# Designing a minibinder against a phage protein from Bacteroidales

The target is a phage protein from Bacteroidales, possibly one domain of a longer chain.

Target sequence: MEVYCVKVEYEGARVSNNSTCHILWSSLEGAKESLKRERDYILQHNPWLNNENCIEKDEDEYFYVHDDDDYYTVTISKETVHD

Starting design, a 94-residue minibinder: SFEDFFNEEQLAELEAVAEILAEAMEAELGGPEVAAEVEIDLADFPALESPDIRELAGRVASQFADENDVPVKVGLVIRDGDQIQSMTNSVLPN

Predicted structure:
């Protein structure tokens, strides 16, 4: 059985505040939609990051955005669950 | 600010979640660090989405760490119907 994991990571450079979130999906399409929702949320709530200078990766399975203070990463990984 | 993104109903639900988080951290106070575990059923907070709760958890943990001069870890499980997501925040006091 294949499982798709959306991992949402935050690292604050000025404040020692780090977070990692895992969201599990049964399909790649569900995971991609999840990544897009997470991406849109990050950019909506951090509008100063929504520009070419801050967005390092903006792909279906890999979103990475940061300035000097806030670092956000959203990725999809595939895991195989063995019997 | 974070609160500026939300309407009155969302803010009321965020306050309720913040109280749950604060109570969980308060219950673990006393050692060299606080490690709290919280489960949130999103059905109880229909005005919110899971990233709202995740962001709030980080902010509440940071405030708690600063106020008590103690490192804080919050483990959070958010249930959204059949979907489960898990999150960890690690925060040091300023």
């Amino acid at each position: 059985m294949e499982v798709y994991c959306v991992k949402v990571e935050y690292e604050g450079a000025r404040v020692s505040n780090n977070s990692t979130c895992h969201i599990l999906w049964s399909s790649l399409e569900g995971a991609k939609e999840s990544l897009k929702r997470e991406r849109d949320y990050i950019l909506q709530h951090n509008p100063w990051l929504n520009n070419e200078n801050c967005i390092e990766k903006d792909e279906d399975e890999y979103f990475y955005v940061h300035d000097d203070d806030d670092y956000y990463t959203v990725t999809i990984s595939k895991e195989t669950v063995h019997d | 600010s974070f609160e500026d993104f939300f309407n009155e109903e969302q803010l009321a639900e965020l306050e309720a979640v913040a109280e749950i988080l604060a109570e969980a951290m308060e219950a673990e106070l006393g050692g060299p660090e606080v490690a709290a575990e919280v489960e949130i059923d999103l059905a109880d907070f229909p005005a919110l989405e899971s990233p709202d709760i995740r962001e709030l958890a980080g902010r509440v943990a940071s405030q708690f760490a600063d106020e008590n001069d103690v490192p804080v870890k919050v483990g959070l499980v958010i249930r959204d119907g059949d979907q489960i997501q898990s999150m960890t925040n690690s925060v040091l006091p300023n």

Nothing here is measured: the structures are computed models, and each variant's ranking is computed from its modelled complex and interface.

## 1. D52N and Q83R

Problem: The starting design is the first incumbent. One mutation, D52N, turns an acid in the binder's helix 2 into its neutral amide. The other, Q83R, puts a longer, positively charged side chain on strand 3. How does the pair fare?

Solution: The variant ranks far lower, and the incumbent stays. D52 makes two H-bonds to target Y41, one through its backbone, and packs against it; N52 keeps only a side-chain H-bond. Q83 packs on target I23 and W25 and its side chain H-bonds to the backbone of L24, whereas R83 keeps only the W25 packing. A new H-bond from binder E55 to Y41 doesn't make up for this. The lost polar contacts are a likely reason, though the two mutations can't be separated.

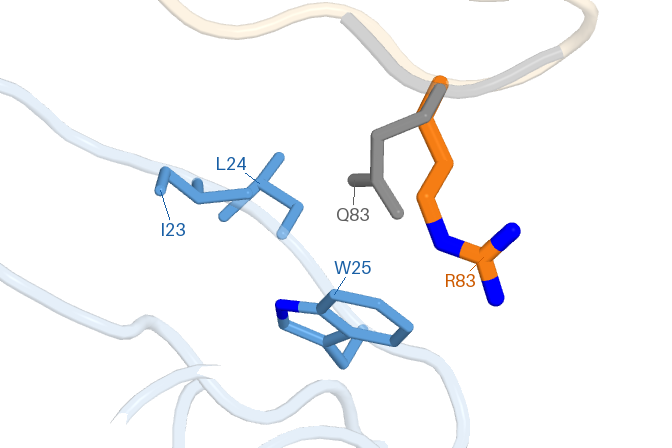
Close-up of Q83R, with the old side chain in gray, the new one in orange and target residues I23, L24 and W25 in blue. Only one of the repeated predictions is pictured each time, with dashes for its possible hydrogen bonds; only those that persist from model to model count as bonds in the text.

## 2. D52N and S86K

Problem: D52N appears again, now with S86K, which replaces a small polar residue on strand 3 with a long, positively charged one. Does a different partner change the result?

Solution: This variant also ranks lower than the incumbent. N52 again loses the backbone H-bond and the packing on target Y41. K86 keeps the backbone pairing with target H22 that S86 has, and its side chain adds no listed contact. E55 gains an H-bond to Y41 and S62 one to target N17, yet the ranking still falls. The weakened hold on Y41 may be why.

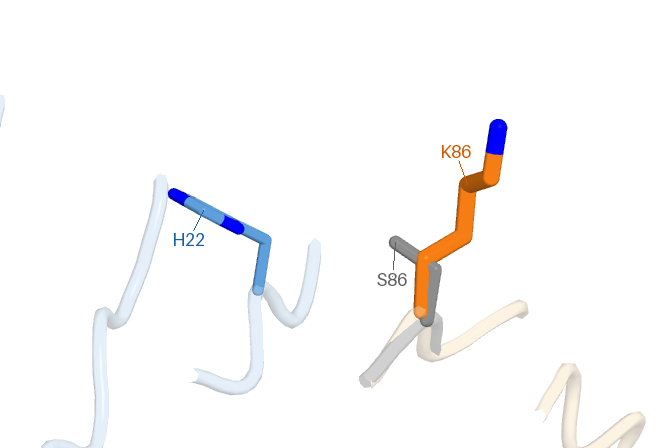
Close-up of S86K, with target residue H22.

## 3. E55Q and S90N

Problem: E55Q removes a negative charge from helix 2 while keeping the side chain's length. S90N gives strand 3 a larger polar side chain. What do two such modest changes do?

Solution: The variant ranks higher and becomes the incumbent, so Q55 and N90 are carried forward. E55 only grazes target Y72, while Q55 H-bonds to target Y41. At position 90, the backbone pairing with target N18 is kept and N90 adds a further H-bond to the same residue. The extra polar contacts probably help, but how much each mutation contributes is unknown.

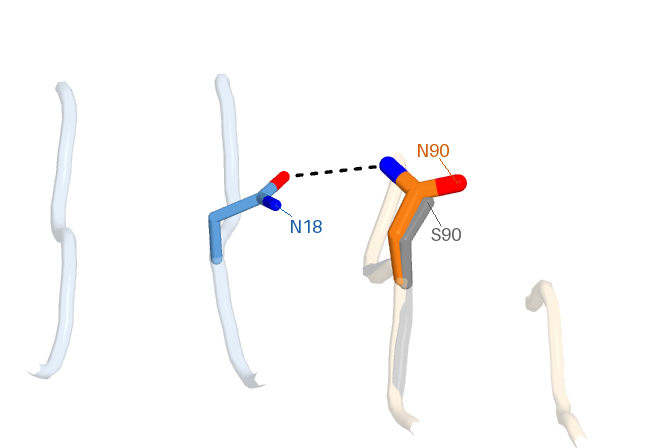
Close-up of S90N, with target residue N18.

## 4. F5Y and D52N

Problem: F5Y adds a hydroxyl to an aromatic ring in the loop near the binder's start. D52N is its partner in helix 2. Can the incumbent absorb both?

Solution: It can't: the variant ranks far lower. Y5 still packs on target H45, as F5 does, so the contact at that end looks intact. N52 once more gives up the backbone H-bond to target Y41 and the packing there, and binder Q85 loses its packing on target C21. The damage at Y41 is the likelier cause, though F5Y isn't cleared by this result.

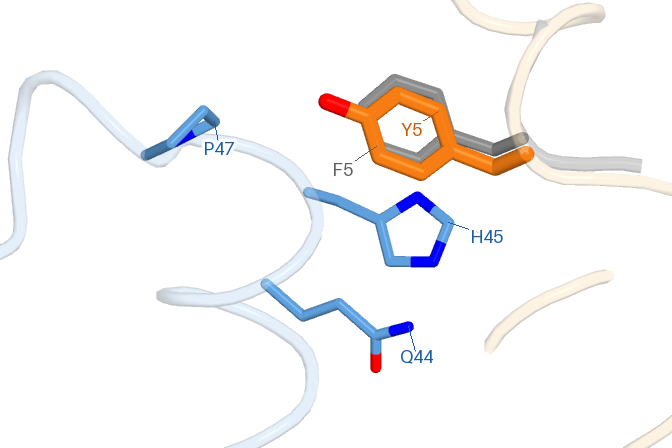
Close-up of F5Y, with target residues Q44, H45 and P47.

## 5. F6I and I84V

Problem: F6I swaps an aromatic ring in the first loop for a branched aliphatic side chain. I84V trims a single carbon from a strand 3 residue. Is either loss of bulk noticeable?

Solution: The variant ranks far lower, and the incumbent stands. F6 packs on target H45, but I6 has no steady contact with the target, and neighboring F5 loses its own packing on H45. V84 merely brushes target H22, I23 and L24, just as I84 does. Losing an aromatic ring beside H45 is a plausible reason for the drop.

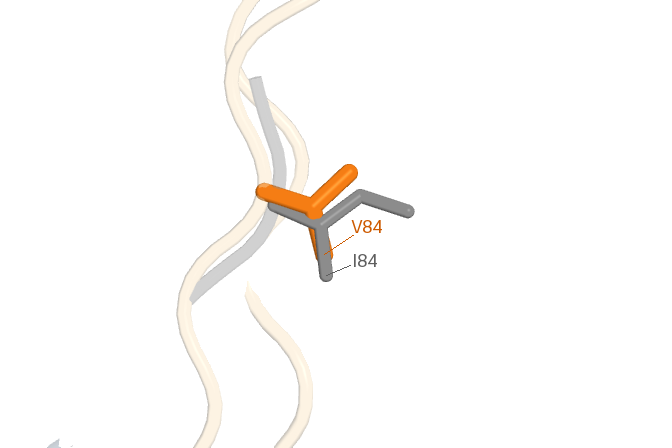
Close-up of I84V, where no target residue is close enough to be drawn.

## 6. F5N and L56V

Problem: F5N replaces a large aromatic residue in the first loop with a small polar one. L56V slightly shortens an aliphatic residue in helix 2. How much does the binder depend on these side chains?

Solution: The variant ranks lower than the incumbent. N5 still packs on target H45, and position 56 has no steady target contact before or after. An amide offers less surface than a phenyl ring, which may weaken the packing, but the contact list alone doesn't settle the matter.

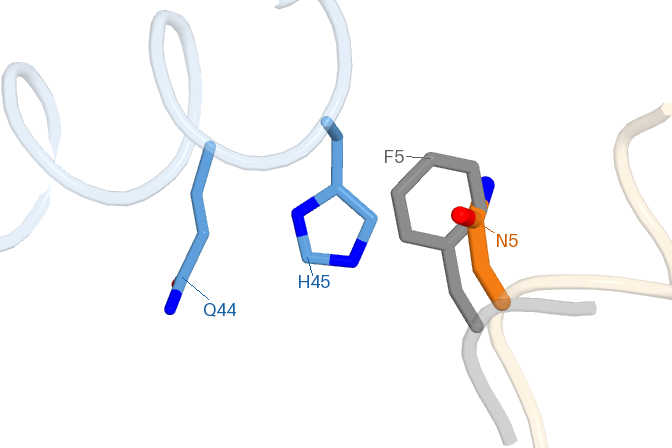
Close-up of F5N, with target residues Q44 and H45.

## 7. F5S and N90H

Problem: F5S cuts the loop's aromatic side chain down to a small hydroxyl. N90H puts an imidazole ring where the incumbent has an amide on strand 3. What becomes of the two ends of the interface?

Solution: Both lose contacts, and the variant ranks far lower. S5 only grazes target H45, and binder F6 loses its packing there too. H90 keeps the backbone pairing with target N18 but not the additional H-bond that N90 makes. Serine is too small to replace phenylalanine's packing, which probably accounts for part of the fall.

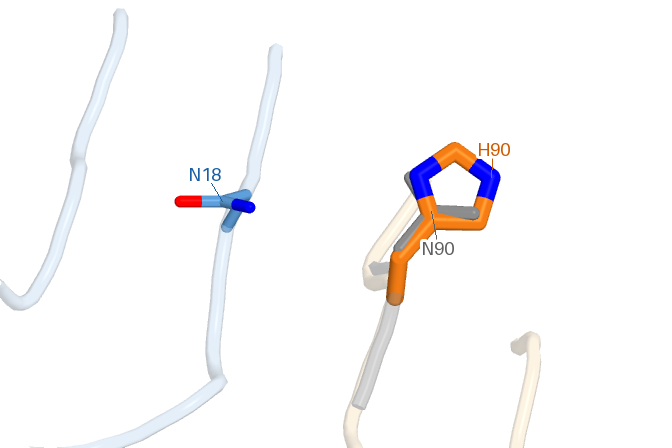
Close-up of N90H, with target residue N18.

## 8. S86V and N90S

Problem: S86V makes a strand 3 position hydrophobic, and N90S returns position 90 to the starting design's serine. Where does that leave the ranking?

Solution: It ends up level with the incumbent, which is retained. V86 keeps the backbone pairing with target H22. S90 keeps its pairing with target N18 and drops the extra H-bond. Elsewhere, binder N89 gains an H-bond to target N17 while Q85 loses its packing on C21. The strand seems to hold mainly through its backbone at these two positions, which would make their side chains less critical.

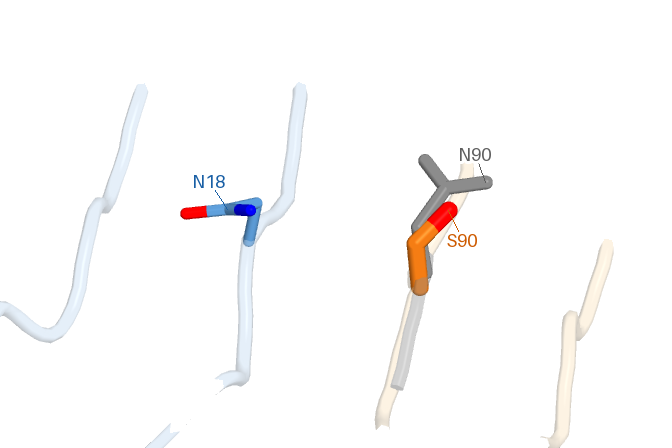
Close-up of N90S, with target residue N18.

## 9. F5L and L92W

Problem: F5L exchanges an aromatic residue for an aliphatic one in the first loop. L92W does the reverse in the loop after strand 3, with a much larger ring. Is hydrophobic character enough?

Solution: Not here, as the variant ranks lower. Yet L5 still packs on target H45, W92 keeps both the backbone pairing and the packing with target S16, and binder N89 even gains an H-bond to N17. These contacts don't explain the result.

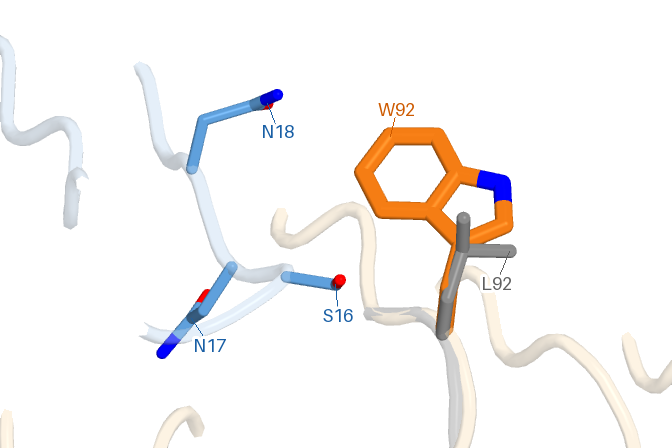
Close-up of L92W, with target residues S16, N17 and N18.

## 10. F5M and R54Y

Problem: F5M places a flexible, unbranched side chain in the first loop. R54Y replaces a positive charge in helix 2 with an aromatic ring. Can the binder do without that charge?

Solution: This variant ranks far lower than the incumbent. R54 packs on target C21 and forms a salt bridge with target E38; neither M5 nor Y54 settles into a position the model can be trusted on. Tyrosine is neutral at ordinary pH and can't replace the salt bridge, a likely part of the loss.

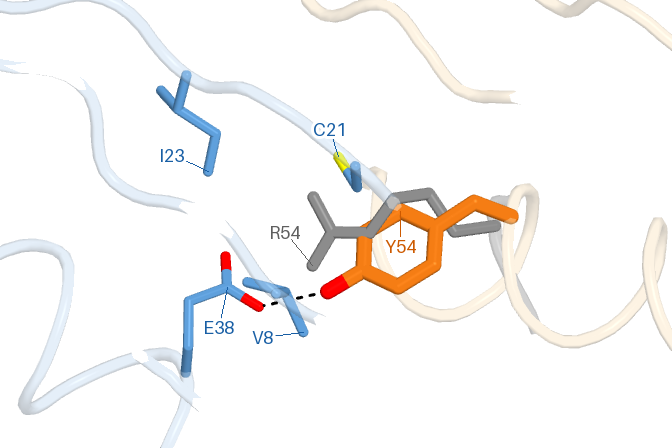
Close-up of R54Y, with target residues V8, C21, I23 and E38.

## 11. D52Y and I84L

Problem: D52Y puts a bulky aromatic ring where helix 2 has a small acid. I84L only reshapes an aliphatic side chain on strand 3. Might an aromatic residue do well at position 52?

Solution: The ranking falls far below the incumbent's. Y52 still packs on target Y41 but loses both of D52's H-bonds to it, and binder F6 loses its packing on H45. L84 grazes the same target residues as I84, namely H22, I23 and L24. Packing alone seems a poor substitute for the acid's polar contacts.

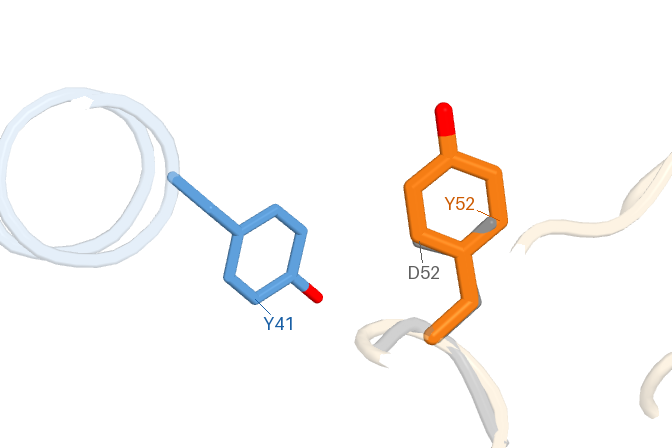
Close-up of D52Y, with target residue Y41.

## 12. Q83L and N90Q

Problem: Q83L makes a polar strand 3 residue hydrophobic, and N90Q lengthens an amide side chain farther along the strand. Which matters more at these positions, packing or polarity?

Solution: The variant ranks lower. L83 still packs on target I23 and W25, but its side chain can't make the H-bond that Q83 makes to the backbone of L24. Q90 keeps the backbone pairing with target N18 without N90's additional H-bond. Lost polarity is a reasonable explanation, with the blame shared between two positions.

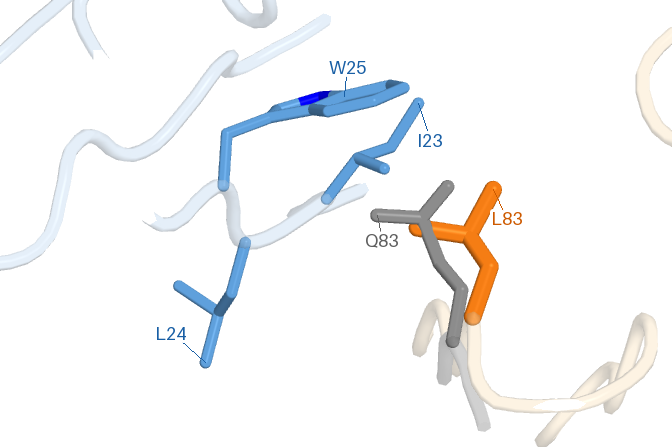
Close-up of Q83L, made alongside N90Q, with target residues I23, L24 and W25.

## 13. Q83L and T88S

Problem: Q83L returns, this time with T88S, which removes a methyl group from strand 3. Does it fare differently beside this partner?

Solution: It ranks lower again, leaving the incumbent in place. L83 packs on target I23 and W25 but lacks the H-bond to L24, as before. S88 keeps the backbone pairing with target T20, while binder Q85 loses its packing on C21. The missing H-bond, common to both Q83L variants, is the likeliest culprit.

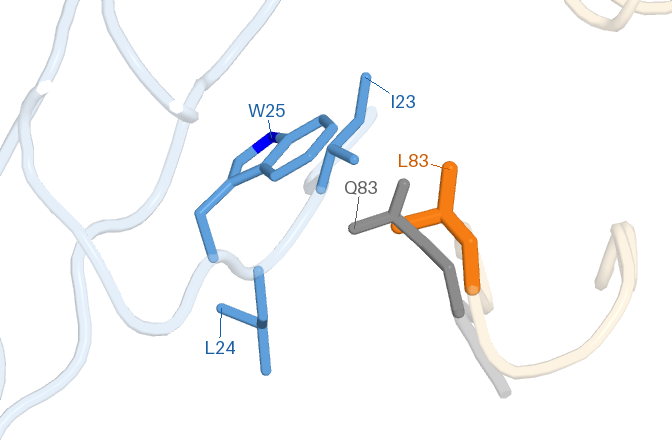
Close-up of Q83L, made alongside T88S, with target residues I23, L24 and W25.

## 14. F5M and F6Y

Problem: Both aromatic residues of the first loop change together: F5M loses its ring, and F6Y gains a hydroxyl. What does the target make of the new pair?

Solution: The variant ranks lower, even though its contacts look respectable. M5 packs on target H45 as F5 does, and Y6 trades F6's packing on H45 for H-bonds to target Y41 and H45. The contacts leave the drop unexplained.

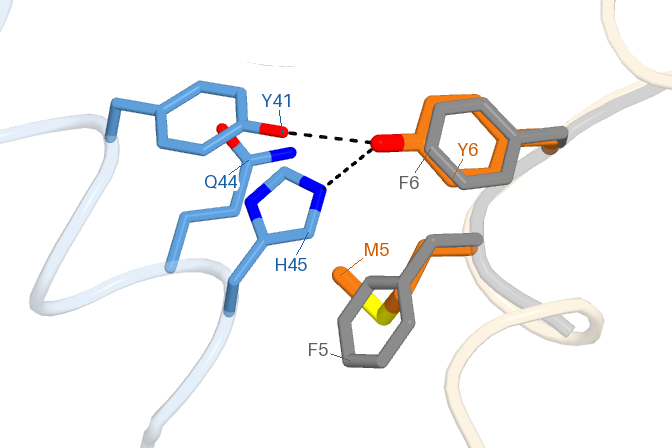
Close-up of F6Y and F5M, with target residues Y41, Q44 and H45.

## 15. P51Q and M87Q

Problem: P51Q puts a polar amide in place of a rigid ring in helix 2. M87Q makes a similar move toward polarity on strand 3. Can the interface use two more amides?

Solution: It appears so: the variant ranks higher and becomes the incumbent, carrying Q51 and Q87 forward alongside Q55 and N90. P51 packs only on target Y41, whereas Q51 packs on both Y41 and E38 and H-bonds to E38. Q87 keeps M87's packing on target C21 and adds S19. Meanwhile, binder Q85 loses its packing on C21, and N90 its extra H-bond to N18. Glutamine's polar reach toward E38 may outweigh those losses, but the mutations aren't tested apart.

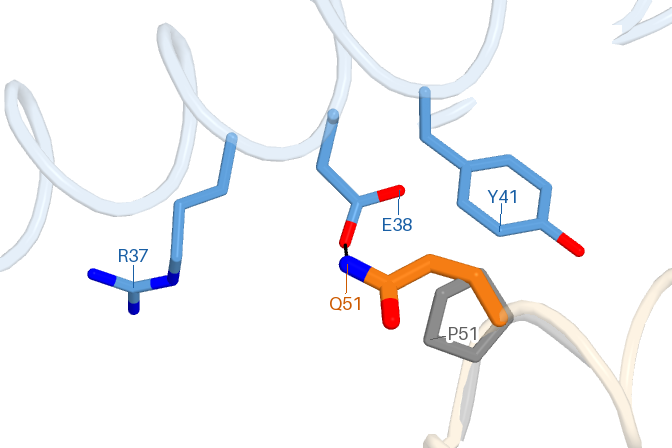
Close-up of P51Q, with target residues R37, E38 and Y41.

## 16. D4E and S86R

Problem: D4E lengthens an acid in the first loop without changing its charge. S86R places a large positive side chain on strand 3. Does either register?

Solution: Hardly, since the variant draws level with the incumbent, which stays. Position 4 has no steady target contact with either residue. R86 keeps the backbone pairing with target H22, and its side chain adds nothing listed. That fits a position where the backbone does most of the work.

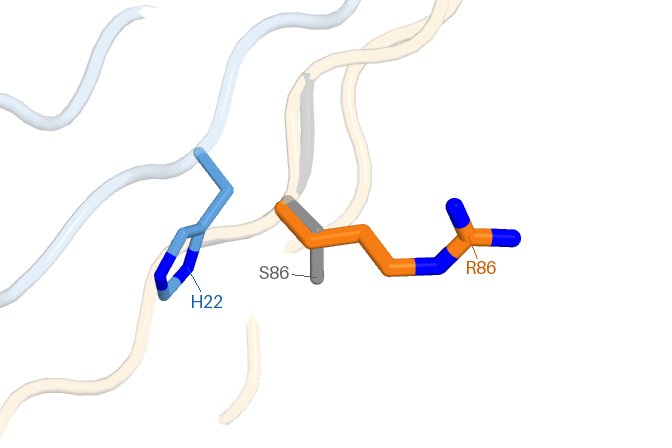
Close-up of S86R, with target residue H22.

## 17. R54N and L92M

Problem: R54N swaps the long, charged residue of helix 2 for a short, neutral one. L92M makes a hydrophobic exchange in the loop after strand 3. Do new contacts elsewhere compensate?

Solution: They don't, and the variant ranks lower. N54 loses the salt bridge with target E38 and only grazes C21. M92 still packs on target S16, but its backbone H-bonds to N17 instead of S16. Binder Q87 and N89 gain H-bonds to target S19, and N90 gains one to N18. A neutral asparagine can't pair with E38's charge, which probably matters most.

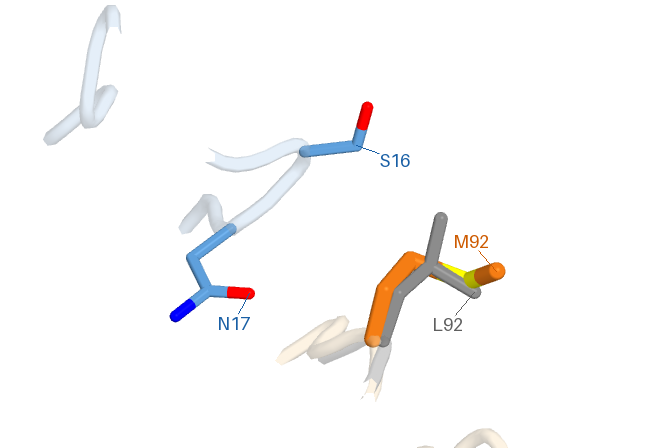
Close-up of L92M, with target residues S16 and N17.

## 18. N90D and L92D

Problem: Two acids go in near the end of the binder, N90D on strand 3 and L92D in the loop that follows. Will the target tolerate the added negative charge?

Solution: It seems to, as the variant ranks about even with the incumbent, which is kept. D90 retains the backbone pairing with target N18. D92 retains the pairing and packing with target S16 and adds an H-bond to it. With the backbone contacts preserved, the side chains may have some freedom here.

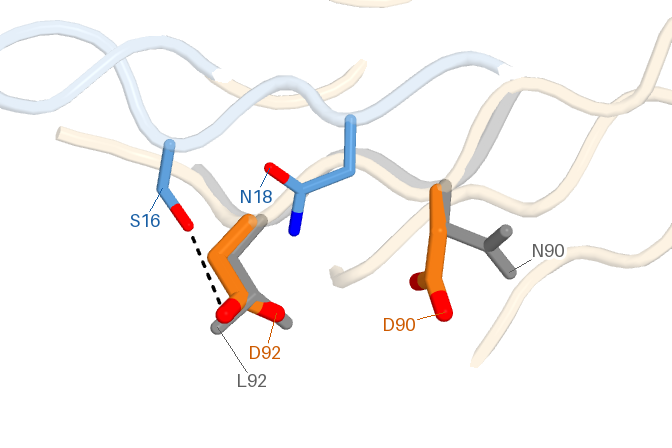
Close-up of N90D and L92D, with target residues S16 and N18.

## 19. F5P and G58N

Problem: F5P puts a rigid, non-aromatic ring in the first loop. G58N gives a bare helix 2 position a polar side chain. Does a gain in the helix balance a change in the loop?

Solution: No, the variant ranks lower. P5 only grazes target H45, binder F6 loses its packing on H45, and Q55 loses its H-bond to Y41. N58 does gain an H-bond to target S19. The smaller, non-aromatic proline probably packs less well, though G58N may also play a part.

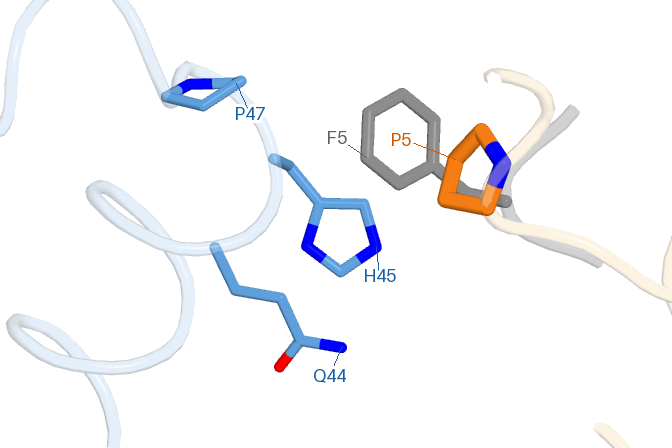
Close-up of F5P, with target residues Q44, H45 and P47.

## The final design

The best design is the incumbent from the P51Q and M87Q variant, which also carries E55Q and S90N. It ranks far higher than the starting design, and its interface is modelled with confidence.

Final sequence: SFEDFFNEEQLAELEAVAEILAEAMEAELGGPEVAAEVEIDLADFPALESQDIRQLAGRVASQFADENDVPVKVGLVIRDGDQIQSQTNNVLPN

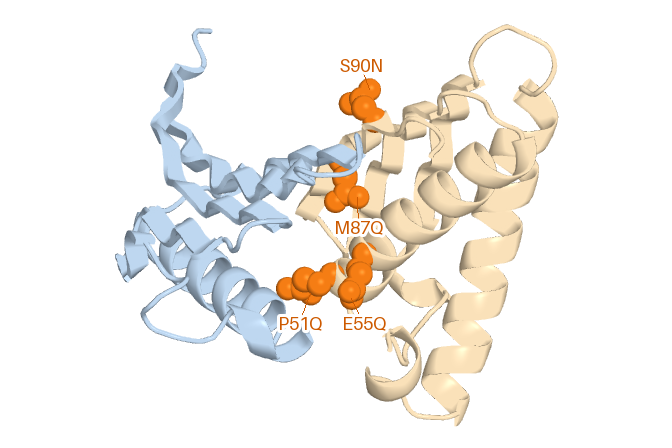
The whole final complex, with the target in pale blue, the binder in pale orange and the side chains that differ from the start as orange spheres.

## What this target wants from a binder

The predictions favor a binder that holds the target in three places.

At target H45, they favor keeping phenylalanine at binder positions 5 and 6. Every variant that changes either one ranks lower, including some that keep the contact, though each also carries a second mutation.

Along target E38 and Y41, helix 2 should be polar, with the right charges. D52 suits Y41, and both N and Y there appear only in variants that rank lower. R54 pairs with E38, and neutral replacements coincide with losses. Glutamine at 51 and 55 adds H-bonds in this region, although each arrives with a partner.

Along target residues 16 to 25, strand 3 pairs backbone to backbone, so its edge should stay free to do so. Q83 is best kept: arginine and leucine both coincide with lower rankings. Position 86 looks permissive, since V and R leave the ranking level. Position 90 accepts S or D without clear cost, and position 92 accepts D, while W and M at 92 appear only in variants that rank lower. Q87 fits beside S19 and C21, but its own share of the gain is unknown.

The things to avoid are losing the aromatic residues near H45, neutralizing D52 or R54, and giving up polarity at 83 for bulk or grease.